The starting design was a 120-residue nanobody, set against a JAB domain-containing protein from Bacillales and covering a largely helical, hydrophobic patch on it.

Target sequence: MVQEVEARYVIRCPEDAAKTAARFIGDDDREVFFVMCLNTKNEVVAVHRCHVGALNMSVVHPREVFKVAILNNAASIIVAHQYPSGNVTPSREDVEITQRLAETGKIIGIEVLDHVIINYKAEYTSLRERGVFLE

Starting nanobody sequence: QVQLVESGGGLVQPGGSLRLSCAASGFTLSKYWTSWVRQAPGEGFEWVSSITPGGFTRDGDSAKGRFTTSRDDAKNTLYLQMSNLQPEDTGVYYCATILGFDDDDIDISWGQGTQVTVSS

Computed backbone of the complex, before any changes:
């Protein structure tokens, strides 16, 4: 589901990304994958909840992420993932999807700025800070 | 059959200019998102610029202020006007069009590339 954003959320750092994603997750207790679409000023202009199939991250596909990004004319995206446990430790699948999205973004020209694993307290792990993105 | 063909590359001295062309056949270029992408020897792809169906362009950091992307819809051709070229701009330049989204991936059509070499 794509949600247009009325308030201006500016993302300057991973903490901003985590706090913003947490606001859109709210009290949702399911495993959720979010795409935040940003304009050239790093303002969030759209948020999309991907359904992460009942079983694993292998059903989050680059096509769904970038289809949303293209339709919203995103300059860049940040992806966010919540686990119901509140644990912010990235899985192997989180690393793999992050790398695939980053490479695809380099071709399309919609940069993936980060992938943050978050919880409702806005605690987070940034996969960019963990060195998952190749420069 | 869908095809993209780049041309206009060559050898140029630092500070020089080139205009690259990307001619599309088998589809209407202006209906799709298209990017210019480059690859230096032994390196990964670097995004140079993109153009939307509506004609809006966005430039990567390396292109800002020096390269201009445009599209001639009547000729079904995309252009990259490069100025003030430097040795670090050396590489193979590709156009890549996002044709759609299939079951497992993004359907991207690539050209064969055109070589740009900047050296004295």
């Amino acid at each position: 589901m794509v949600q247009e954003v009325e308030a201006r959320y500016v993302i300057r750092c991973p903490e901003d990304a985590a706090k913003t994603a947490a606001r859109f997750i709210g009290d949702d207790d399911r495993e959720v994958f979010f795409v935040m679409c940003l304009n050239t000023k790093n303002e969030v202009v759209a948020v999309h909840r991907c359904h992460v199939g009942a079983l694993n991250m292998s059903v989050v596909h680059p096509r769904e992420v970038f289809k949303v990004a293209i339709l919203n004319n995103a300059a860049s995206i940040i992806v966010a993932h919540q686990y119901p446990s509140g644990n912010v430790t990235p899985s192997r699948e989180d690393v793999e999807i992050t790398q695939r999205l980053a490479e695809t973004g380099k071709i399309i020209g919609i940069e993936v700025l980060d992938h943050v694993i978050i919880n409702y307290k806005a605690e987070y792990t940034s996969l960019r800070e963990r060195g998952v993105f190749l420069e | 059959q869908v095809q993209l063909v780049e041309s206009g590359g060559g050898l140029v001295q630092p500070g020089g200019s080139l205009r690259l062309s990307c001619a599309a056949s088998g589809f209407t270029l202006s209906k799709y998102w298209t990017s210019w992408v480059r690859q230096a020897p032994g390196e990964g792809f670097e995004w140079v610029s993109s153009i939307t169906p509506g004609g809006f362009t966005r430039d990567g950091d390396s292109a800002k202020g020096r390269f201009t992307t445009s599209r001639d819809d009547a000729k079904n051709t995309l252009y990259l006007q490069m100025s003030n070229l430097q040795p670090e701009d050396t590489g193979v330049y590709y156009c890549a069009t996002i044709l759609g989204f299939d079951d497992d991936d993004i359907d991207i059509s690539w050209g064969q590339g055109t070589q740009v070499t900047v050296s004295s």

Numbering runs sequentially along each chain and follows no antibody scheme. Every structure and outcome here was predicted by computation, and none was tested experimentally.

The nanobody's Trp33, in CDR1, lay against target Ile70, Ile108 and Ile110. Trp33, Ser35, Ser50 and Arg58 hydrogen-bonded to the target backbone, mostly along Ile107 to Gly109, while framework residues Val37, Trp47 and Trp110 covered Ile107 and Gly109. In CDR3, Ile98, Phe101 and Ile106 rested on the target helix bearing Pro62, Arg63, Phe66, Lys67 and Ile70. Each candidate was compared with the parent, meaning the best design up to that point.

Candidate 1 changed aspartate 103 to glutamate and aspartate 104 to histidine, both in CDR3, and was level with the parent by the score. Asp103 had hydrogen-bonded through its backbone to target Arg63, whereas Glu103 only grazed that residue. Position 104 brushed target His61 and Arg63 with either side chain, so little was gained or lost.

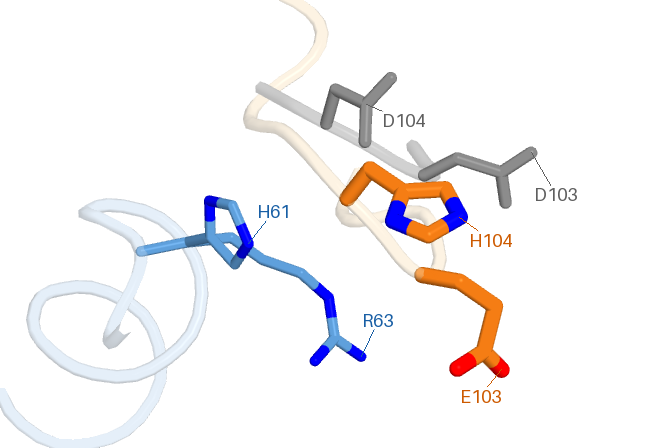
Aspartate 103 to glutamate and aspartate 104 to histidine near target His61 and Arg63, with old side chains gray, new ones orange and target residues blue. These views use one predicted model apiece and draw its polar contacts as dashes; the description keeps to bonds found in a majority of the models.

Candidate 2 combined aspartate 103 to glutamate with isoleucine 106 to valine, and predicted binding was essentially unchanged. Glu103 kept the backbone bond to target Arg63. Val106 stayed against target Pro62 and Phe66 but exchanged Arg63 for Thr104. The binder's Asp104 and Asp105 picked up target His61 and Pro62, while its Trp33 stopped packing against target Ile108. These shifts may have offset one another.

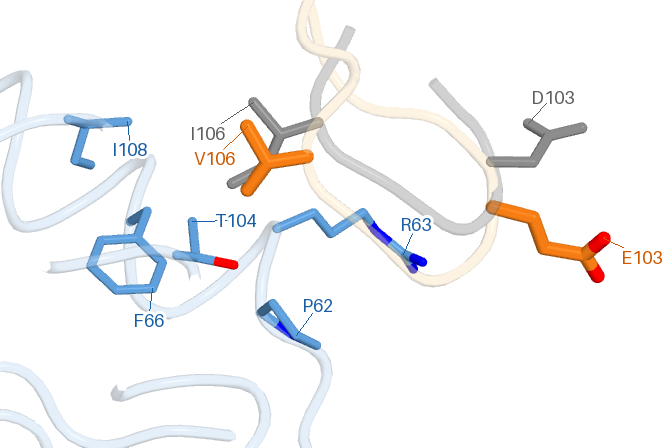
Isoleucine 106 to valine and aspartate 103 to glutamate, with target Pro62, Arg63, Phe66, Thr104 and Ile108.

In candidate 3, arginine 58 to isoleucine and aspartate 105 to threonine were together predicted to destabilize the complex severely. The binder could no longer be placed reliably. Arg58, in CDR2, had hydrogen-bonded to the backbone of target Ala75 and Gly109, which an isoleucine side chain cannot do. Asp105 had only skimmed target Arg63, making the arginine the likelier loss.

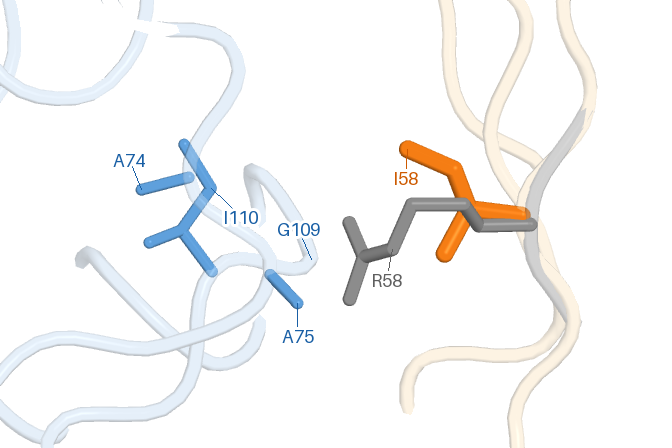
Arginine 58 to isoleucine, laid onto the parent's pose near target Ala74, Ala75, Gly109 and Ile110.

Candidate 4 carried arginine 58 to lysine and phenylalanine 101 to threonine, and was expected to be a weaker binder. Its placement was uncertain. Lysine keeps the charge but lacks arginine's broad fan of hydrogen-bond donors, and threonine is much smaller than the ring that had covered target Arg63, Lys67 and Ile70. Either could have been responsible.

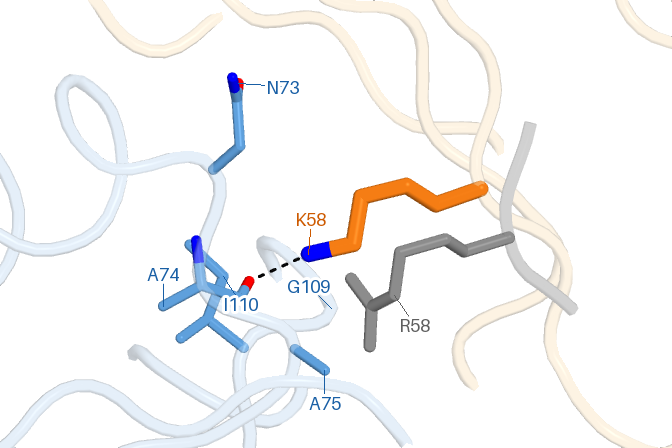
Arginine 58 to lysine beside target Asn73, Ala74, Ala75, Gly109 and Ile110.

Candidate 5, isoleucine 106 to histidine alone, was far inferior by the score. Ile106 had nestled against target Pro62, Arg63 and Phe66, and with histidine there no dependable binding arrangement emerged. A polar ring probably suited this mostly nonpolar spot poorly in both shape and chemistry.

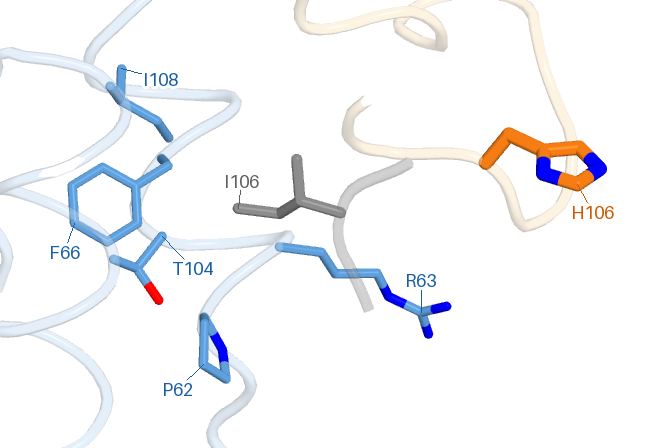
Isoleucine 106 to histidine, overlaid on the parent's pose with target Pro62, Arg63, Phe66, Thr104 and Ile108.

Serine 35 to aspartate and arginine 58 to lysine, paired in candidate 6, were expected to hurt badly. The position of the binder became unclear. Ser35 had bonded to the backbone of target Ile107 and Ile108, and a negative charge near backbone carbonyls and hydrophobic side chains would plausibly be costly. Its effect could not be separated from that of the lysine.

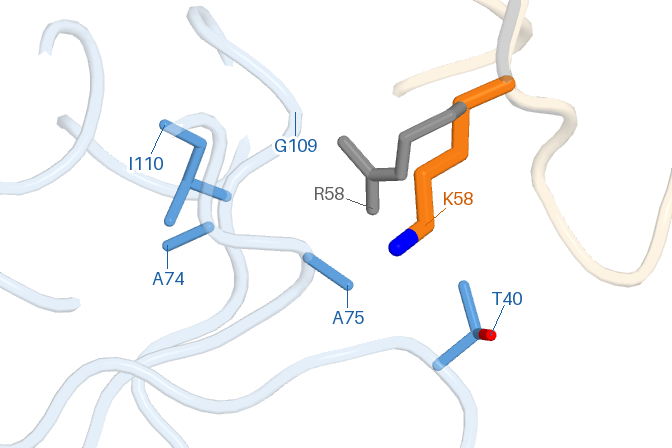
Arginine 58 to lysine, set on the parent's pose near target Ala74, Ala75, Gly109 and Ile110.

Candidate 7 changed tryptophan 33 to valine and isoleucine 106 to tyrosine, and was predicted to be a much weaker binder. No trustworthy placement was found. Valine could hardly span target Ile70, Ile108 and Ile110 as tryptophan had, and its side chain cannot hydrogen-bond. Tyrosine may also have been too bulky beside target Pro62 and Phe66.

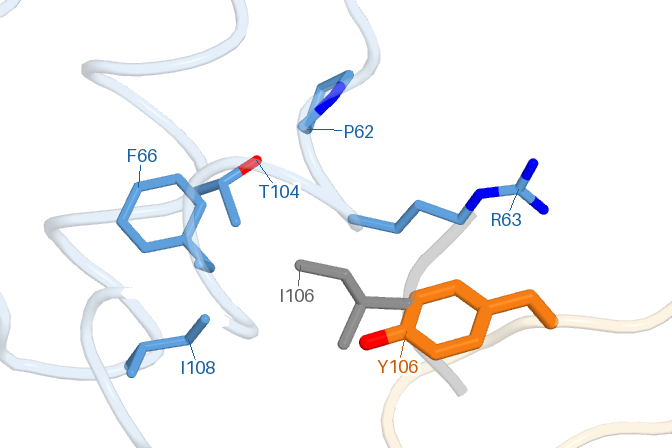
Isoleucine 106 to tyrosine, superimposed on the parent's pose with target Pro62, Arg63, Phe66, Thr104 and Ile108.

Candidate 8 made the single change aspartate 104 to histidine, which was expected neither to help nor to hurt. The aspartate had been in faint contact with target His61 and Arg63, and the histidine just reached His61. The binder's Ser35 also lost its bond to target Ile107, at no evident cost.

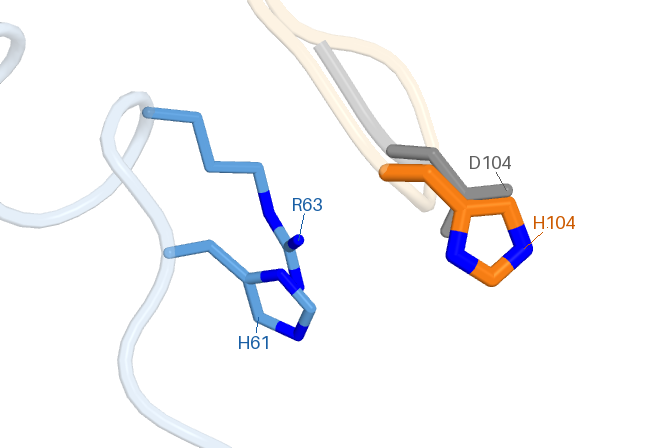
Aspartate 104 to histidine next to target His61 and Arg63.

With serine 35 to proline and arginine 58 to proline, candidate 9 scored far below the parent. Its docking was unresolved. Proline has no donor to replace the bonds these residues had made to the backbone of target Ala75 and Ile107 to Gly109, and it may also have distorted the nanobody's own strands.

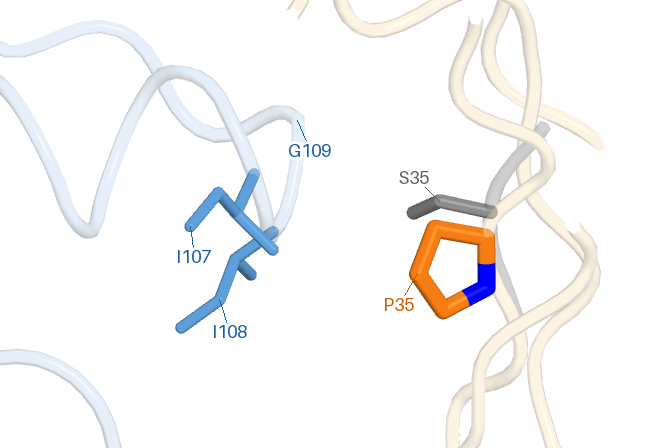
Serine 35 to proline near target Ile107, Ile108 and Gly109.

Candidate 10, tryptophan 33 to valine with aspartate 103 to tryptophan, was predicted to destabilize the complex. The binder had no well-defined position. Valine presumably left the target's isoleucines poorly covered, while position 103, previously bonded through its backbone to target Arg63, traded a negative charge for a large ring. The two effects could not be told apart.

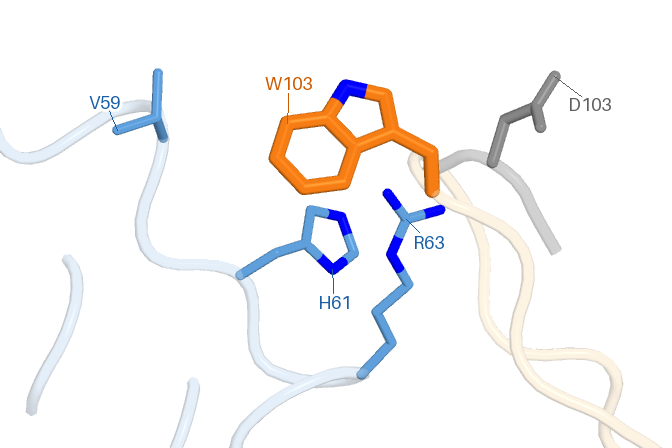
Aspartate 103 to tryptophan, laid onto the parent's pose near target Val59, His61 and Arg63.

Candidate 11 changed tryptophan 33 to tyrosine and glycine 100 to tryptophan, and was expected to be a stronger binder. Tyr33 no longer reached target Ile110 but kept Ile70, Ile108 and the bond to the Ile108 backbone. Gly100 had made no lasting contact, whereas Trp100 lay across target Arg63, Lys67 and Ile70. Long charged side chains have nonpolar stems, which offer a good surface for an indole ring. Elsewhere in the binder, Trp47 gained target Ile108, Phe101 lost target Arg63, and Ser35 lost its bonds to the target backbone. Both changes were carried forward into the new parent.

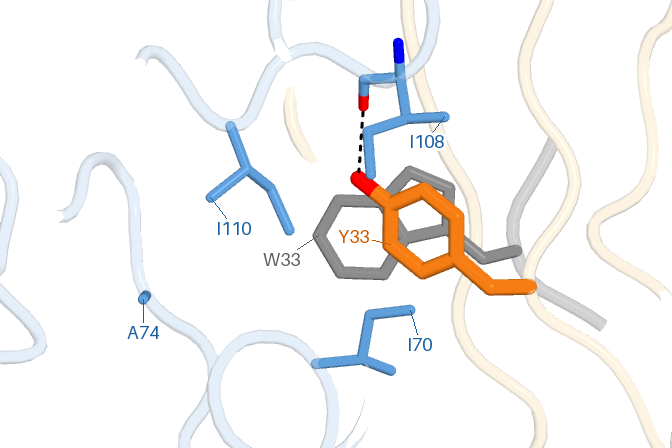
Tryptophan 33 to tyrosine against target Ile70, Ala74, Ile108 and Ile110.

Serine 50 to phenylalanine, in candidate 12, was predicted to destabilize the complex greatly. Ser50, in CDR2, had hydrogen-bonded to the backbone of target Ile108, but the phenylalanine made only glancing contact there. The binder's Trp100 also slipped off target Lys67. The site apparently needed a small polar group and had little room for a ring.

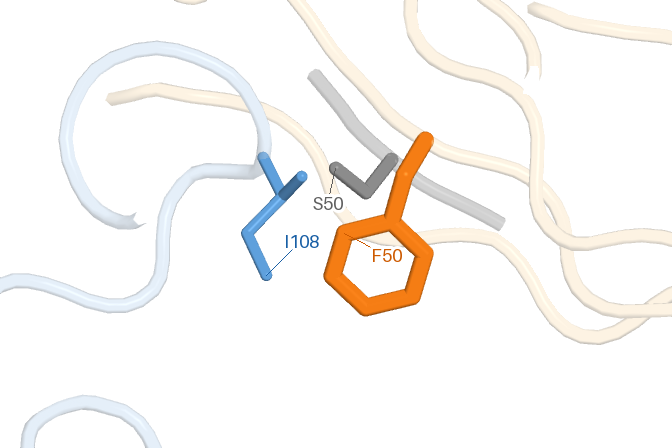
Serine 50 to phenylalanine beside target Ile108.

Candidate 13, tryptophan 100 to serine, was inferior by the score. The packing against target Arg63, Lys67 and Ile70 vanished, and serine found no steady partner. Hydrogen bonds gained from the binder's Ser35 to target Ile107 and from its Asp104 to target Arg100 did not compensate. This isolated a contribution from Trp100, though it left open whether Tyr33 was any better than tryptophan.

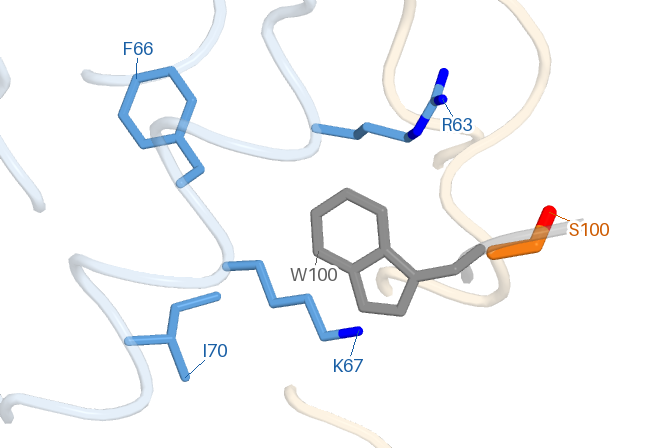
Tryptophan 100 to serine, with target Arg63, Phe66, Lys67 and Ile70.

Candidate 14 changed tyrosine 33 to aspartate and was expected to bind far more weakly. The complex could not be modelled with confidence. The tyrosine had covered target Ile70 and Ile108 and bonded to the Ile108 backbone. Aspartate probably both uncovered these hydrophobic residues and pressed a charge against them.

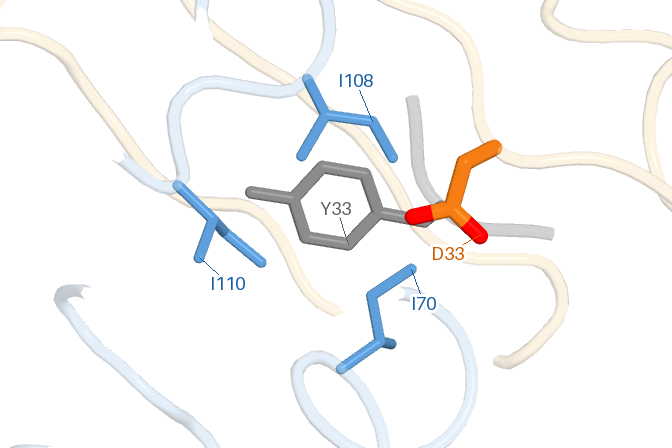
Tyrosine 33 to aspartate near target Ile70, Ile108 and Ile110.

In candidate 15, tyrosine 33 to proline was expected to hurt a great deal. The binder again lacked a reliable position. Proline is nonpolar, but it offers neither a broad face for target Ile70 and Ile108 nor a hydrogen-bond donor. Taken with the other variants at 33, this suggested a need for a large aromatic able to donate a bond.

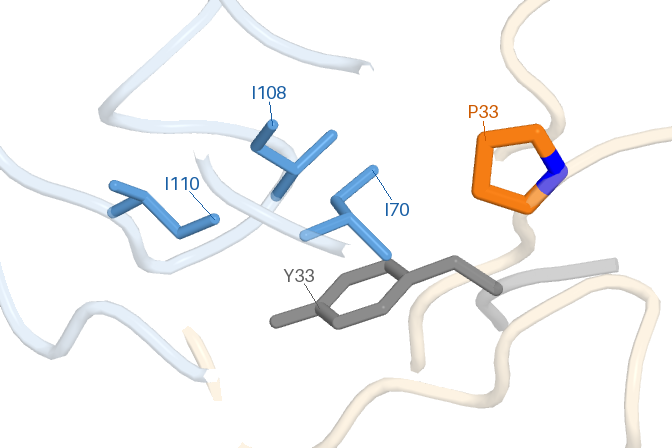
Tyrosine 33 to proline, with target Ile70, Ile108 and Ile110.

Candidate 16, isoleucine 106 to valine, was predicted to stabilize the complex. In this parent Ile106 touched target Pro62 and Phe66, and valine kept both while adding Thr104. The binder's Trp100 gained target Phe66, and its Asp104 formed a backbone-to-backbone bond with target Arg63. The shorter side chain may have let CDR3 settle closer. Valine had brought no net gain in candidate 2, where it came with Glu103 and without Tyr33 or Trp100, so its value seemed to depend on context. This candidate became the parent.

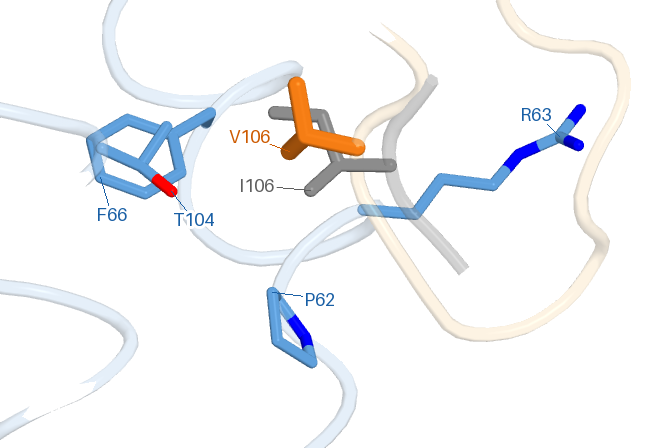
Isoleucine 106 to valine among target Pro62, Arg63, Phe66 and Thr104.

Candidate 17 changed aspartate 103 to glutamate and aspartate 104 to histidine, and was superior by the score. Asp103 had by now formed a salt bridge with target Arg63, while Glu103 only brushed His61 and Arg63. His104 gave up the aspartate's hydrogen bond to target His61 but kept the packing there and the backbone bond to Arg63. The binder's Val106 gained a backbone bond to target Arg100, and the binder's own Ile108 came to rest on target Ile107 and Ile108. The local contacts did not explain the gain, which may have come from this resettling further along CDR3. The same pair had been neutral in candidate 1, and neither change could be credited alone. Both were kept.

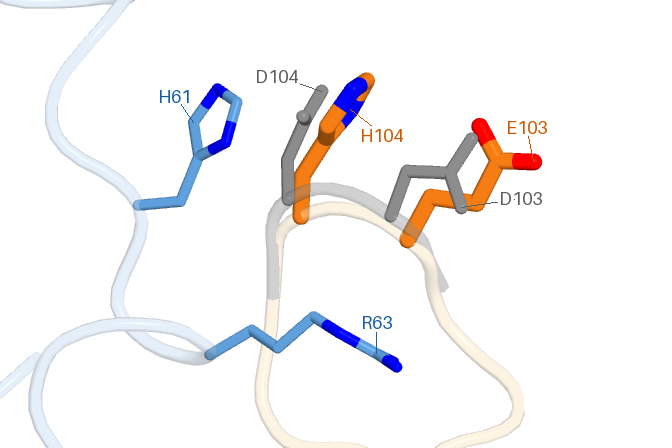
Aspartate 103 to glutamate and aspartate 104 to histidine beside target His61 and Arg63.

Candidate 17 was the best design overall, far superior to the start by the score and with a confidently predicted interface. It differed from the start in having Tyr33, Trp100, Glu103, His104 and Val106.

Final sequence: QVQLVESGGGLVQPGGSLRLSCAASGFTLSKYYTSWVRQAPGEGFEWVSSITPGGFTRDGDSAKGRFTTSRDDAKNTLYLQMSNLQPEDTGVYYCATILWFDEHDVDISWGQGTQVTVSS

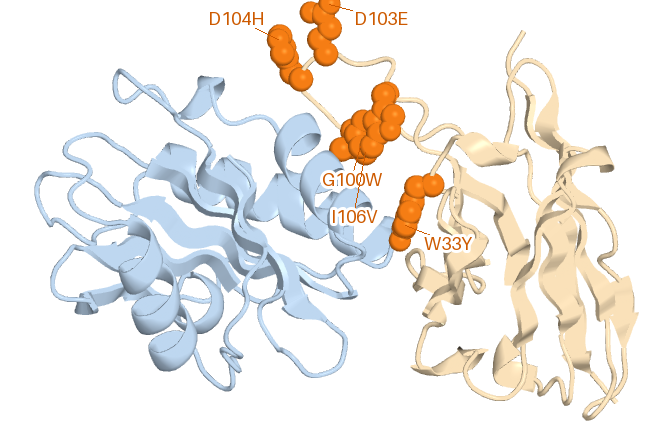
The whole final complex, with the target pale blue, the binder pale orange and the side chains that differ from the start as orange spheres.

The predictions favored a binder that covered the target's hydrophobic patch and hydrogen-bonded to the exposed backbone beside it. Binder position 33 needed tyrosine or tryptophan over target Ile70 and Ile108. Position 100 did best with tryptophan across target Arg63, Phe66, Lys67 and Ile70, and position 106 with a small branched aliphatic, ultimately valine, against target Pro62, Phe66 and Thr104. The binder's Trp47, Ile98, Ile108 and Trp110, never varied, completed the cover over target Ile107 to Gly109.

For polar contacts, the predictions favored a small donor at binder position 50, facing the backbone of target Ile108. Arginine at 58, by target Ala75 and Gly109, also appeared worth keeping, although it was only ever replaced alongside another change. Binder positions 103 and 104 tolerated conservative or polar substitutions, and the binder's Asp105 ended in a salt bridge with target Arg100. The predictions argued against small or charged residues at 33, a bulky ring at 50, a small residue at 100 and rings at 106, and less certainly against aspartate or proline at 35.